# Substitutions in a nanobody against YheU

The target is UPF0270 protein YheU from Escherichia coli.

Target sequence: MLIPWQDLSPETLENLIESFVLREGTDYGEHERTLEQKVADVKRQLQCGEAVLVWSELHETVNIMPRSQFRE

Starting nanobody (VHH), numbered sequentially along the chain: QVQLVETGGGLVQPGGSLRLSCTASGFTVRNYDMNWVRQAPGKGLEWLSSILSYKGVILYADSVKGRFTISRDNAKNTLYLQMNSLQPDDTAVYFCAKGADYHDPDDRPYWGQGTQVTVSS

Here is the predicted structure of the unmutated complex.
């Protein structure tokens, strides 16, 4: 189910994206990019339509995924 | 064992209020994304609200925004849904659900048995 990310406050959107970025990087490895840079990348992907915000019935979680995986 | 028990449902008049509770055992509510969903008679599941483990981020479906409030009490390991301005269309079985950590193949989502909410005059 699509969740319109545009309806979220800027703070809520930032925190949501942070939760996703931290979840995707479950291992604590050294990275050249900061958390802020990764969050900005995901935000850009949402803004240009490359990613979508969804609620997954299968996992009972909110997720950010590539639009191509959502549509096919 | 993971268990979720919903309580607080019942019969209420239009415009009324109810507070649902979901008591969890076998896991710590604070550490997982938690959800409220409902199923009206003859309909599919409808997502209502989530509270994420990360920073307590809260999301609502448009159908309930402004009327329903999700919260949790970590000391009691309990999730709540405050429902105000109830209408007949809110009649459904309400479930709380534990989200799965999809990075952990041993983790899975869990559901309670649900609690019936009936809004009728």
């Amino acid at each position: 189910m699509l969740i319109p990310w545009q309806d979220l406050s800027p703070e809520t959107l930032e925190n949501l994206i942070e939760s996703f970025v931290l979840r995707e990087g479950t291992d604590y490895g050294e990275h050249e990019r900061t958390l802020e840079q990764k969050v900005a990348d995901v935000k850009r992907q949402l803004q240009c339509g490359e990613a979508v915000l969804v609620w997954s019935e299968l996992h009972e979680t909110v997720n950010i995924m590539p639009r191509s995986q959502f549509r096919e | 064992q993971v268990q979720l028990v919903e309580t607080g449902g019942g019969l209420v008049q239009p415009g009324g209020s109810l507070r649902l509770s979901c008591t969890a055992s076998g896991f710590t509510v604070r550490n997982y994304d938690m959800n409220w969903v409902r199923q009206a008679p003859g309909k599919g599941l409808e997502w209502l609200s989530s509270i994420l483990s990360y920073k307590g981020v809260i999301l609502y479906a448009d159908s309930v925004k402004g009327r329903f409030t999700i919260s949790r009490d970590n000391a009691k390991n309990t999730l709540y849904l405050q429902m105000n301005s109830l209408q007949p269309d809110d009649t459904a079985v309400y479930f709380c659900a534990k989200g799965a950590d999809y990075h952990d193949p041993d983790d899975r989502p869990y559901w309670g048995q649900g609690t019936q909410v009936t809004v009728s005059s």

All structures and effects on binding described here are computed, and none is measured.

## N35I

Replacing Asn35 in CDR1 with isoleucine weakens the modelled interaction, so the starting nanobody remains the template, the best design so far. The asparagine hydrogen-bonds to target Trp55 and the backbone of target Glu60. Isoleucine cannot make these bonds and its branched shape may fit poorly, but without a reliable pose the cause is uncertain.

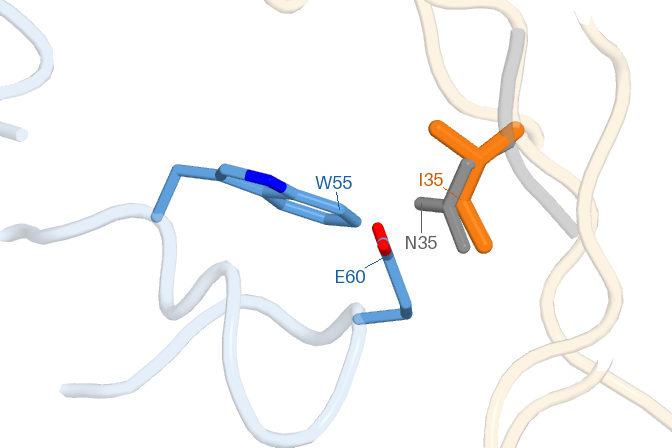
N35I beside target Trp55 and Glu60, with the old side chain gray, the new one orange and target residues blue. Throughout, dashed lines are the polar contacts of just the one model drawn; the text follows the consensus of the predictions, so the two can differ.

## H103R

H103R, in CDR3, leaves the modelled interaction about the same and is not kept. Histidine rests against target Glu24, whereas arginine hydrogen-bonds to the backbone of target Arg23. Binder Lys65 also gains a bond to the backbone of target Asp7, without net benefit.

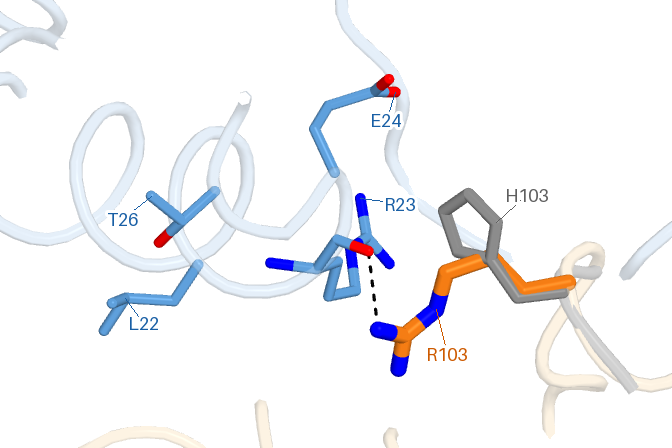
H103R with target Leu22, Arg23, Glu24 and Thr26.

## Y54N

With Y54N in CDR2, the modelled interaction gets weaker and the template stands. The tyrosine lies across Asn15, Glu18, Ser19 and Leu22 on a target helix and hydrogen-bonds to Glu18. Asparagine is probably too small to cover this surface, although its placement is uncertain.

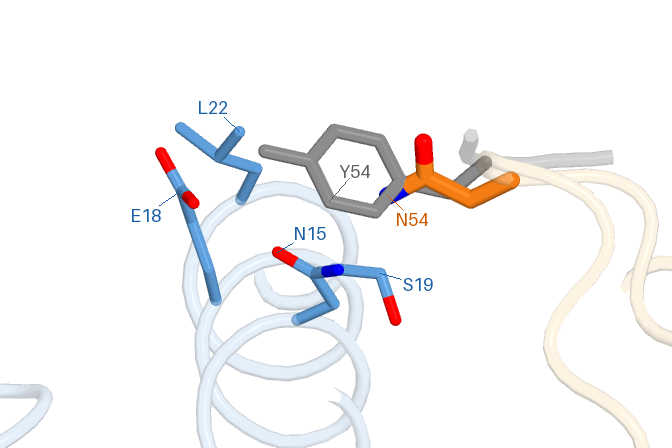
Y54N with target Asn15, Glu18, Ser19 and Leu22.

## P109L

The CDR3 substitution P109L makes little difference to predicted binding and is set aside. Proline contacts target Glu60, and leucine reaches target His59 as well. This gain may be offset elsewhere, as binder Ala97 loses target Glu60 and binder Tyr102 and His103 lose their contacts with target Glu24.

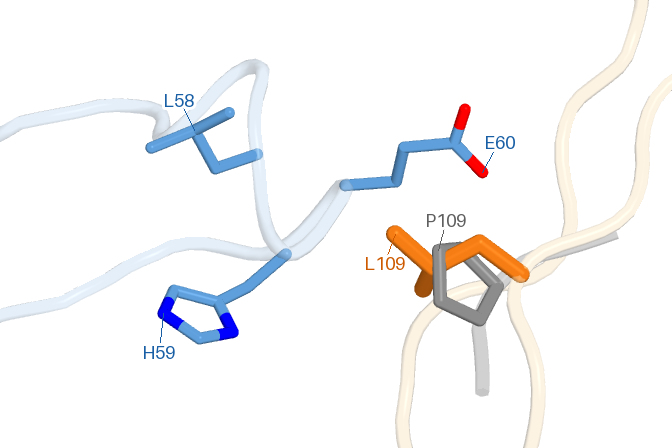
P109L near target Leu58, His59 and Glu60.

## V57W

The modelled interaction becomes far weaker with V57W, which is discarded. The compact CDR2 valine sits against target Asn15. No dependable pose emerges for tryptophan, but its bulk plausibly exceeds the room beside the helix.

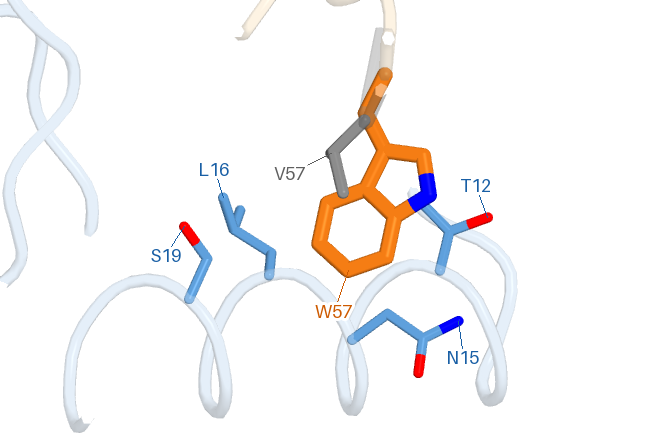
V57W with target Thr12, Asn15, Leu16 and Ser19.

## Y54H

Histidine in place of binder Tyr54 holds the modelled interaction level, and the template is unchanged. It preserves the hydrogen bond to target Glu18 and packing against Glu18 and Ser19, while giving up target Asn15 and Leu22. Set beside Y54N, this suggests that a ring able to hydrogen-bond supplies most of what the site needs.

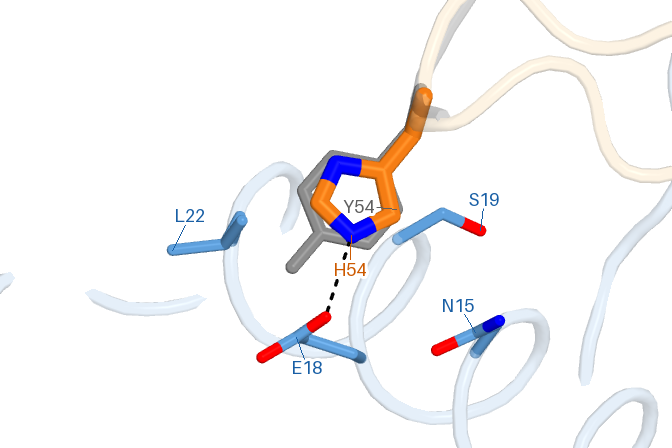
Y54H beside target Asn15, Glu18, Ser19 and Leu22.

## D33S+Y54F+A97L+A100S

Together, D33S+Y54F+A97L+A100S weaken the modelled interaction greatly, and none is kept. In the template, binder Asp33 forms a salt bridge with target Arg23, and binder Tyr54 hydrogen-bonds to target Glu18. In CDR3, Ala97 touches target Glu60 and Ala100 shares a backbone hydrogen bond with target His59. Removing the charge and the tyrosine hydroxyl could both be costly, but the design cannot be placed reliably and no substitution can be singled out.

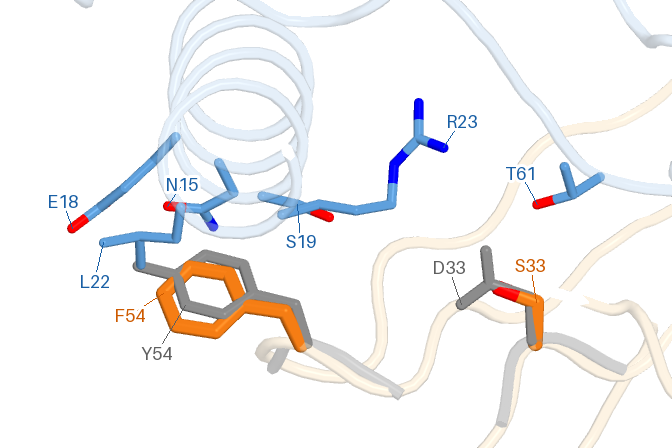
Y54F and D33S with target Asn15, Glu18, Ser19, Leu22, Arg23 and Thr61.

## Y102H

Predicted binding is essentially unchanged by Y102H in CDR3, so tyrosine stays. It hydrogen-bonds to target Glu24 and lies against target His59 and Asn63, while histidine settles against target Arg23. The two arrangements appear to be of similar value.

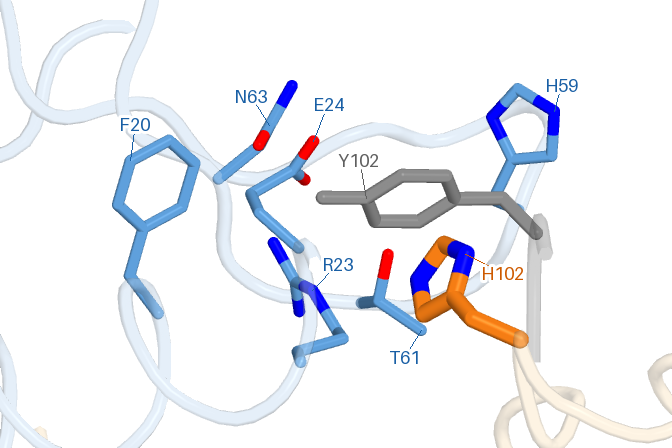
Y102H among target Arg23, Glu24, His59 and Asn63.

## Y102D

Y102D also leaves the modelled interaction about where it was and is not adopted. Aspartate gives up the tyrosine's contacts and brings a negative charge close to target Glu24. These contacts do not explain the lack of a penalty; the position may simply contribute little.

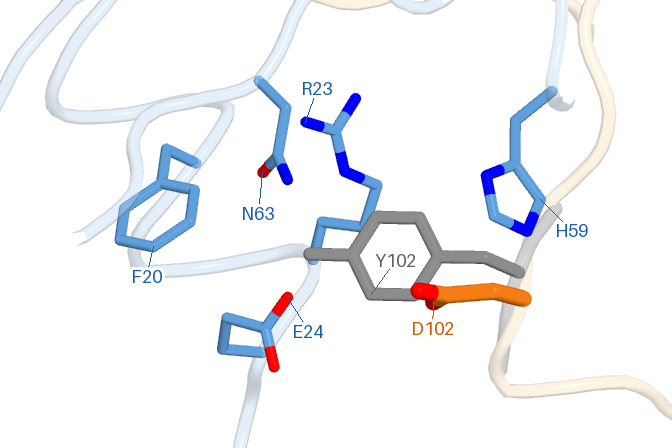
Y102D among target Arg23, Glu24, His59 and Asn63.

## K55Y

Exchanging CDR2 Lys55 for tyrosine gives a weaker modelled interaction, and lysine is retained. It lies along target Asn15, hydrogen-bonds to it and forms a salt bridge with target Glu18. The new pose is uncertain, but a neutral ring cannot replace the charge pairing, which may account for the loss.

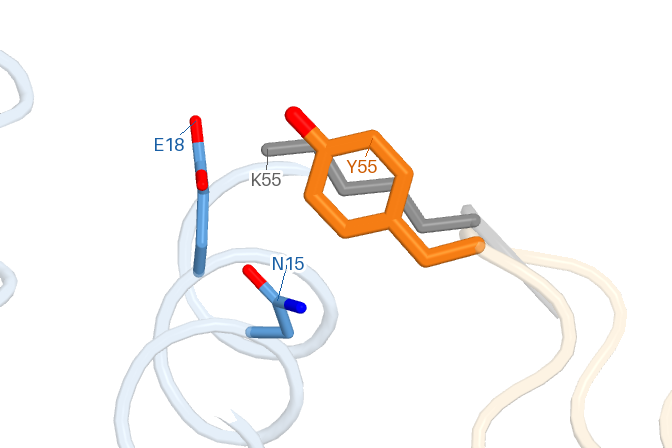
K55Y with target Asn15 and Glu18.

## V57I+G99D+A100P+H103R

The design V57I+G99D+A100P+H103R roughly matches the template in predicted strength and does not replace it. Binder Ile57 reaches target Leu16 as well as Asn15, suggesting room for modest growth. In CDR3, Asp99 and Pro100 meet target Thr61, while Arg103 finds no lasting partner. The backbone bond from binder position 100 to target His59 disappears, as do the bonds from binder Asn35 and Tyr102 to target Glu60 and Glu24, respectively. Gains and losses seem to cancel.

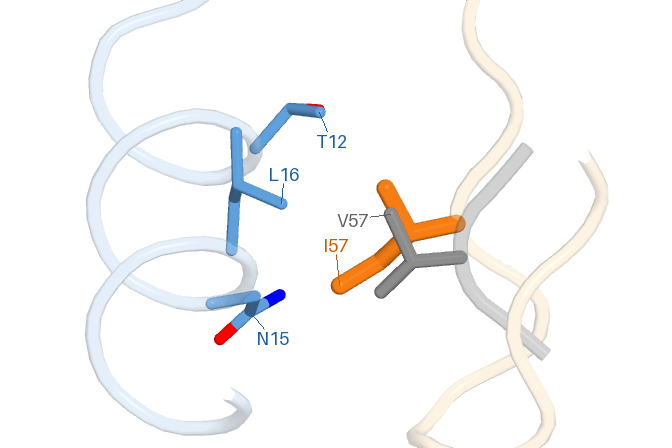
V57I beside target Thr12, Asn15 and Leu16.

## H103S

H103S has no appreciable effect on the modelled interaction and is not carried forward. Serine loses the histidine's contact with target Glu24 and makes no stable replacement. Binder Tyr102 meanwhile trades its bond to Glu24 for packing against target Thr61. As with arginine, the side chain at binder position 103 seems to matter little.

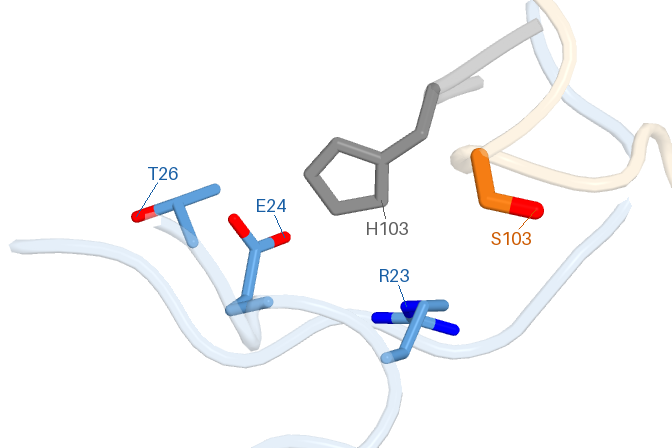
H103S near target Arg23, Glu24 and Thr26.

## S50Y

With S50Y in CDR2, the modelled interaction gets stronger, and this design becomes the template. Serine only grazes target Trp55 and Val62. Tyrosine packs against the target's strand residues Trp55, Thr61 and Val62 and hydrogen-bonds to the Val62 backbone. Binder Leu52 also gains contact with target Leu16, and binder Asn35 packs against target Glu60. The ring probably helps by filling space over a largely hydrophobic surface.

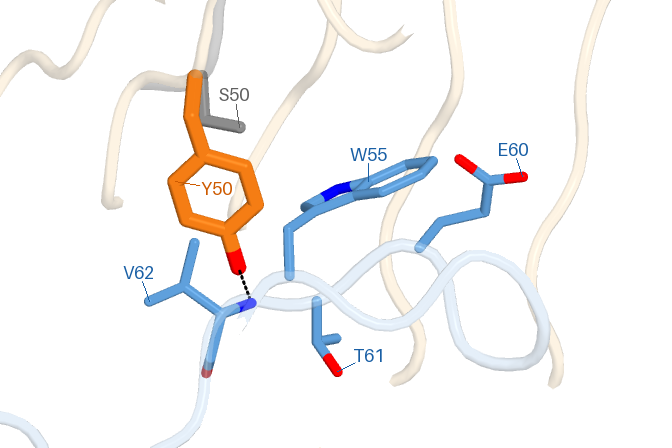
S50Y with target Trp55, Glu60, Thr61 and Val62.

## D33N+L52I+Y54F+G99H

From D33N+L52I+Y54F+G99H comes a far weaker modelled interaction, leaving the S50Y template in place. The binder loses the charge that pairs with target Arg23 and the hydroxyl suited to target Glu18. Isoleucine reshapes the side chain facing target Leu16, and histidine adds bulk where glycine skims target His59, Glu60 and Thr61. With no trustworthy pose, these effects cannot be separated.

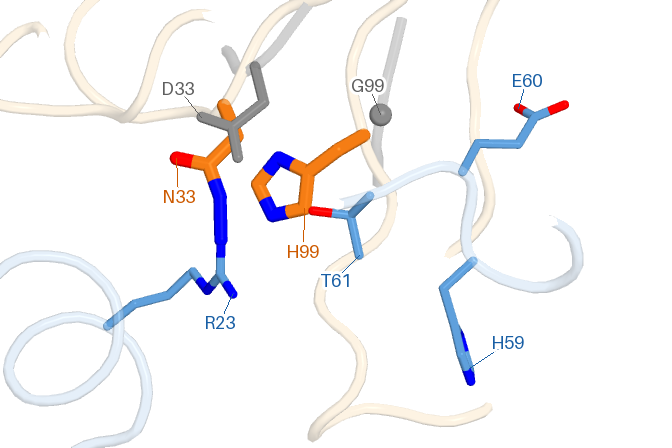
G99H and D33N with target Arg23, His59, Glu60 and Thr61.

## G99D

On its own, G99D neither strengthens nor weakens the modelled interaction appreciably, so the template keeps glycine. Where glycine makes only glancing contact, aspartate packs against target Thr61 and hydrogen-bonds to it. Binder Lys65 gains a salt bridge with target Asp7, but binder Asn35 loses its contacts with target Trp55 and Glu60. Those bonds can apparently be traded for others.

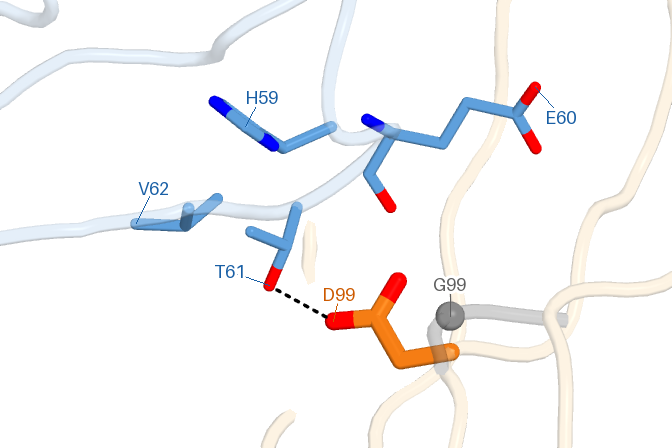
G99D beside target His59, Glu60, Thr61 and Val62.

## Y54Q+V57L+Y102A+H103F

Combining Y54Q+V57L+Y102A+H103F makes the modelled interaction much weaker, and the design is dropped. In the template, binder Tyr54 covers target Glu18, Ser19 and Leu22, binder Val57 meets target Asn15, and binder Tyr102 and His103 now lie against target Arg23. The earlier tolerance at positions 102 and 103 points toward the CDR2 substitutions, though this is only an inference and the new pose is unresolved.

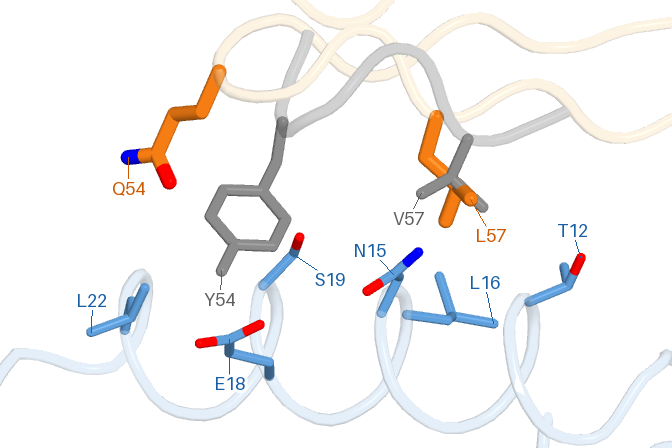
Y54Q and V57L with target Thr12, Asn15, Leu16, Glu18, Ser19 and Leu22.

## N35R+Y54Q+K55Q+H103Q

With N35R+Y54Q+K55Q+H103Q, predicted binding falls sharply and the template stands. Glutamines replace both the ring and the positive charge that engage target Glu18, along with the histidine that bonds to the backbone of target Arg23. A long arginine may also crowd the site where binder Asn35 meets target Trp55 and Glu60. No pose is secure enough to show which matters most.

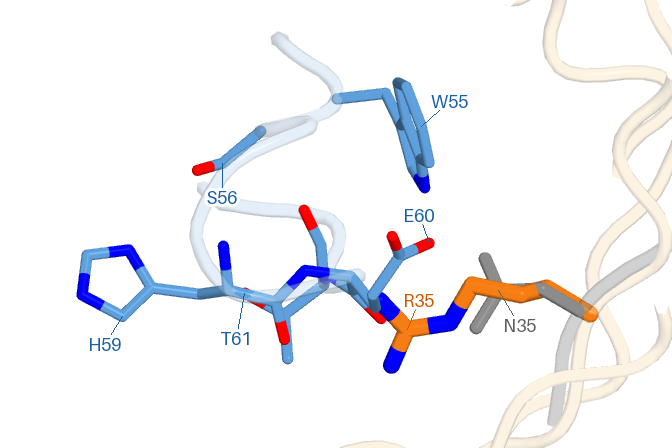
N35R, laid onto the template's pose, with target Trp55, Ser56, His59, Glu60 and Thr61.

## L52F+G99D+A100P+P109V

L52F+G99D+A100P+P109V makes the modelled interaction stronger, and all four substitutions join Tyr50 in the template. Binder Leu52 touches only target Leu16, whereas phenylalanine extends to target Ser19 and Phe20. In CDR3, Asp99 makes only marginal contact, Pro100 has no steady partner, and Val109 keeps target Glu60 but not His59.

Framework Leu45 and Trp47 gain packing against target Trp55 and Val62, respectively, and binder Tyr50 now hydrogen-bonds to target Arg23, while binder Asn35 loses its contacts. Broader hydrophobic packing is a plausible source of the gain, but no single substitution can be credited.

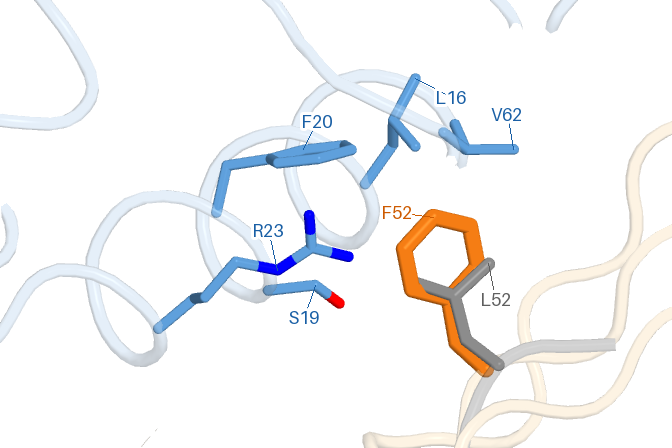
L52F with target Leu16, Ser19, Phe20, Arg23 and Val62.

## Y50S

Returning binder position 50 to serine strengthens the modelled interaction, and Y50S is kept. In this template, tyrosine bonds to target Arg23 and packs only against target Val62, which serine scarcely reaches. After the substitution, binder Phe52 gains target Val62 and leaves target Ser19, binder Val37 meets target Trp55, and binder Tyr54 regains target Asn15.

Tyrosine at position 50 thus helps in the starting design but hinders in this one. One interpretation is that rings at binder positions 50 and 52 compete for the space over target Val62, so that one serves better than two.

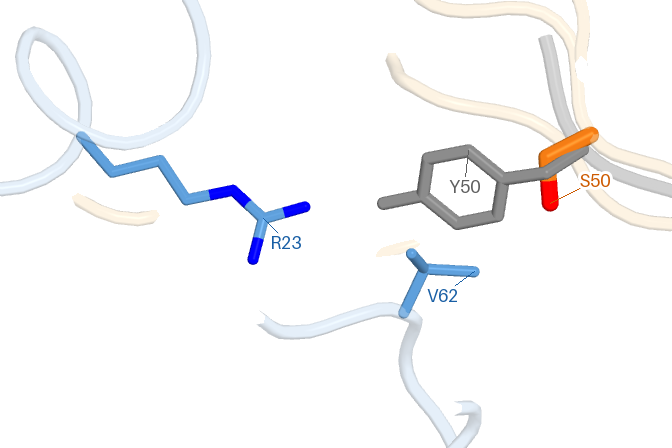
Y50S beside target Arg23 and Val62.

## What the predictions favor

The best design overall carries L52F+G99D+A100P+P109V. Its modelled interaction is far stronger than that of the start, and its interface is predicted with confidence.

Final sequence: QVQLVETGGGLVQPGGSLRLSCTASGFTVRNYDMNWVRQAPGKGLEWLSSIFSYKGVILYADSVKGRFTISRDNAKNTLYLQMNSLQPDDTAVYFCAKDPDYHDPDDRVYWGQGTQVTVSS

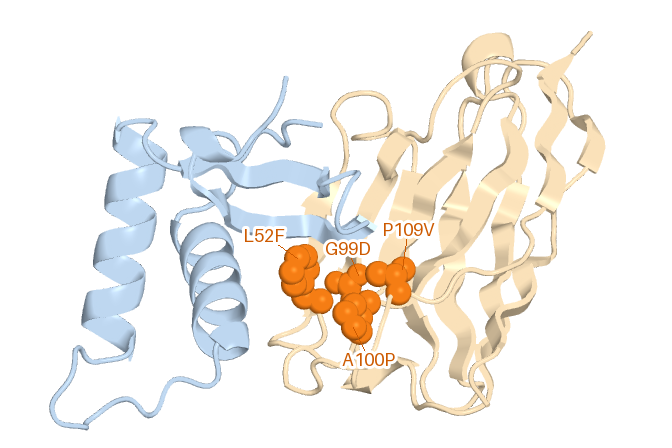
The whole final complex, with the target pale blue, the binder pale orange and the side chains that differ from the start as orange spheres.

The predictions favor a binder that covers YheU's hydrophobic surface with both framework and CDR2. Framework Val37, Leu45, Trp47 and Trp111 gather around target Trp55, with Trp47 also reaching target Met1, Ile3 and Val62, although none of these binder positions is varied here. In CDR2, Phe52, Val57 and Leu59 share target Leu16. Position 57 appears to need a compact aliphatic side chain, and a small serine is preferred at position 50 in the design carrying Phe52.

Around this core, the favored side chains complement the target's charges. Target Glu18 is served by a hydrogen-bonding ring at binder position 54, tyrosine or histidine, and by the positive charge of binder Lys55. Target Arg23 forms salt bridges with binder Asp33 and, in the final complex, Asp99. Target Glu60 lies against binder Val109 and hydrogen-bonds to binder Trp111. Binder positions 102 and 103 accept varied side chains with little predicted effect.

The predictions disfavor tryptophan at binder position 57, asparagine at 54, tyrosine at 55 and isoleucine at 35, as well as the combinations that remove both the Asp33 charge and the Tyr54 hydroxyl or that include glutamine at 54. They also favor rechecking a bulky residue such as Tyr50 once its neighbours change, since its benefit can reverse.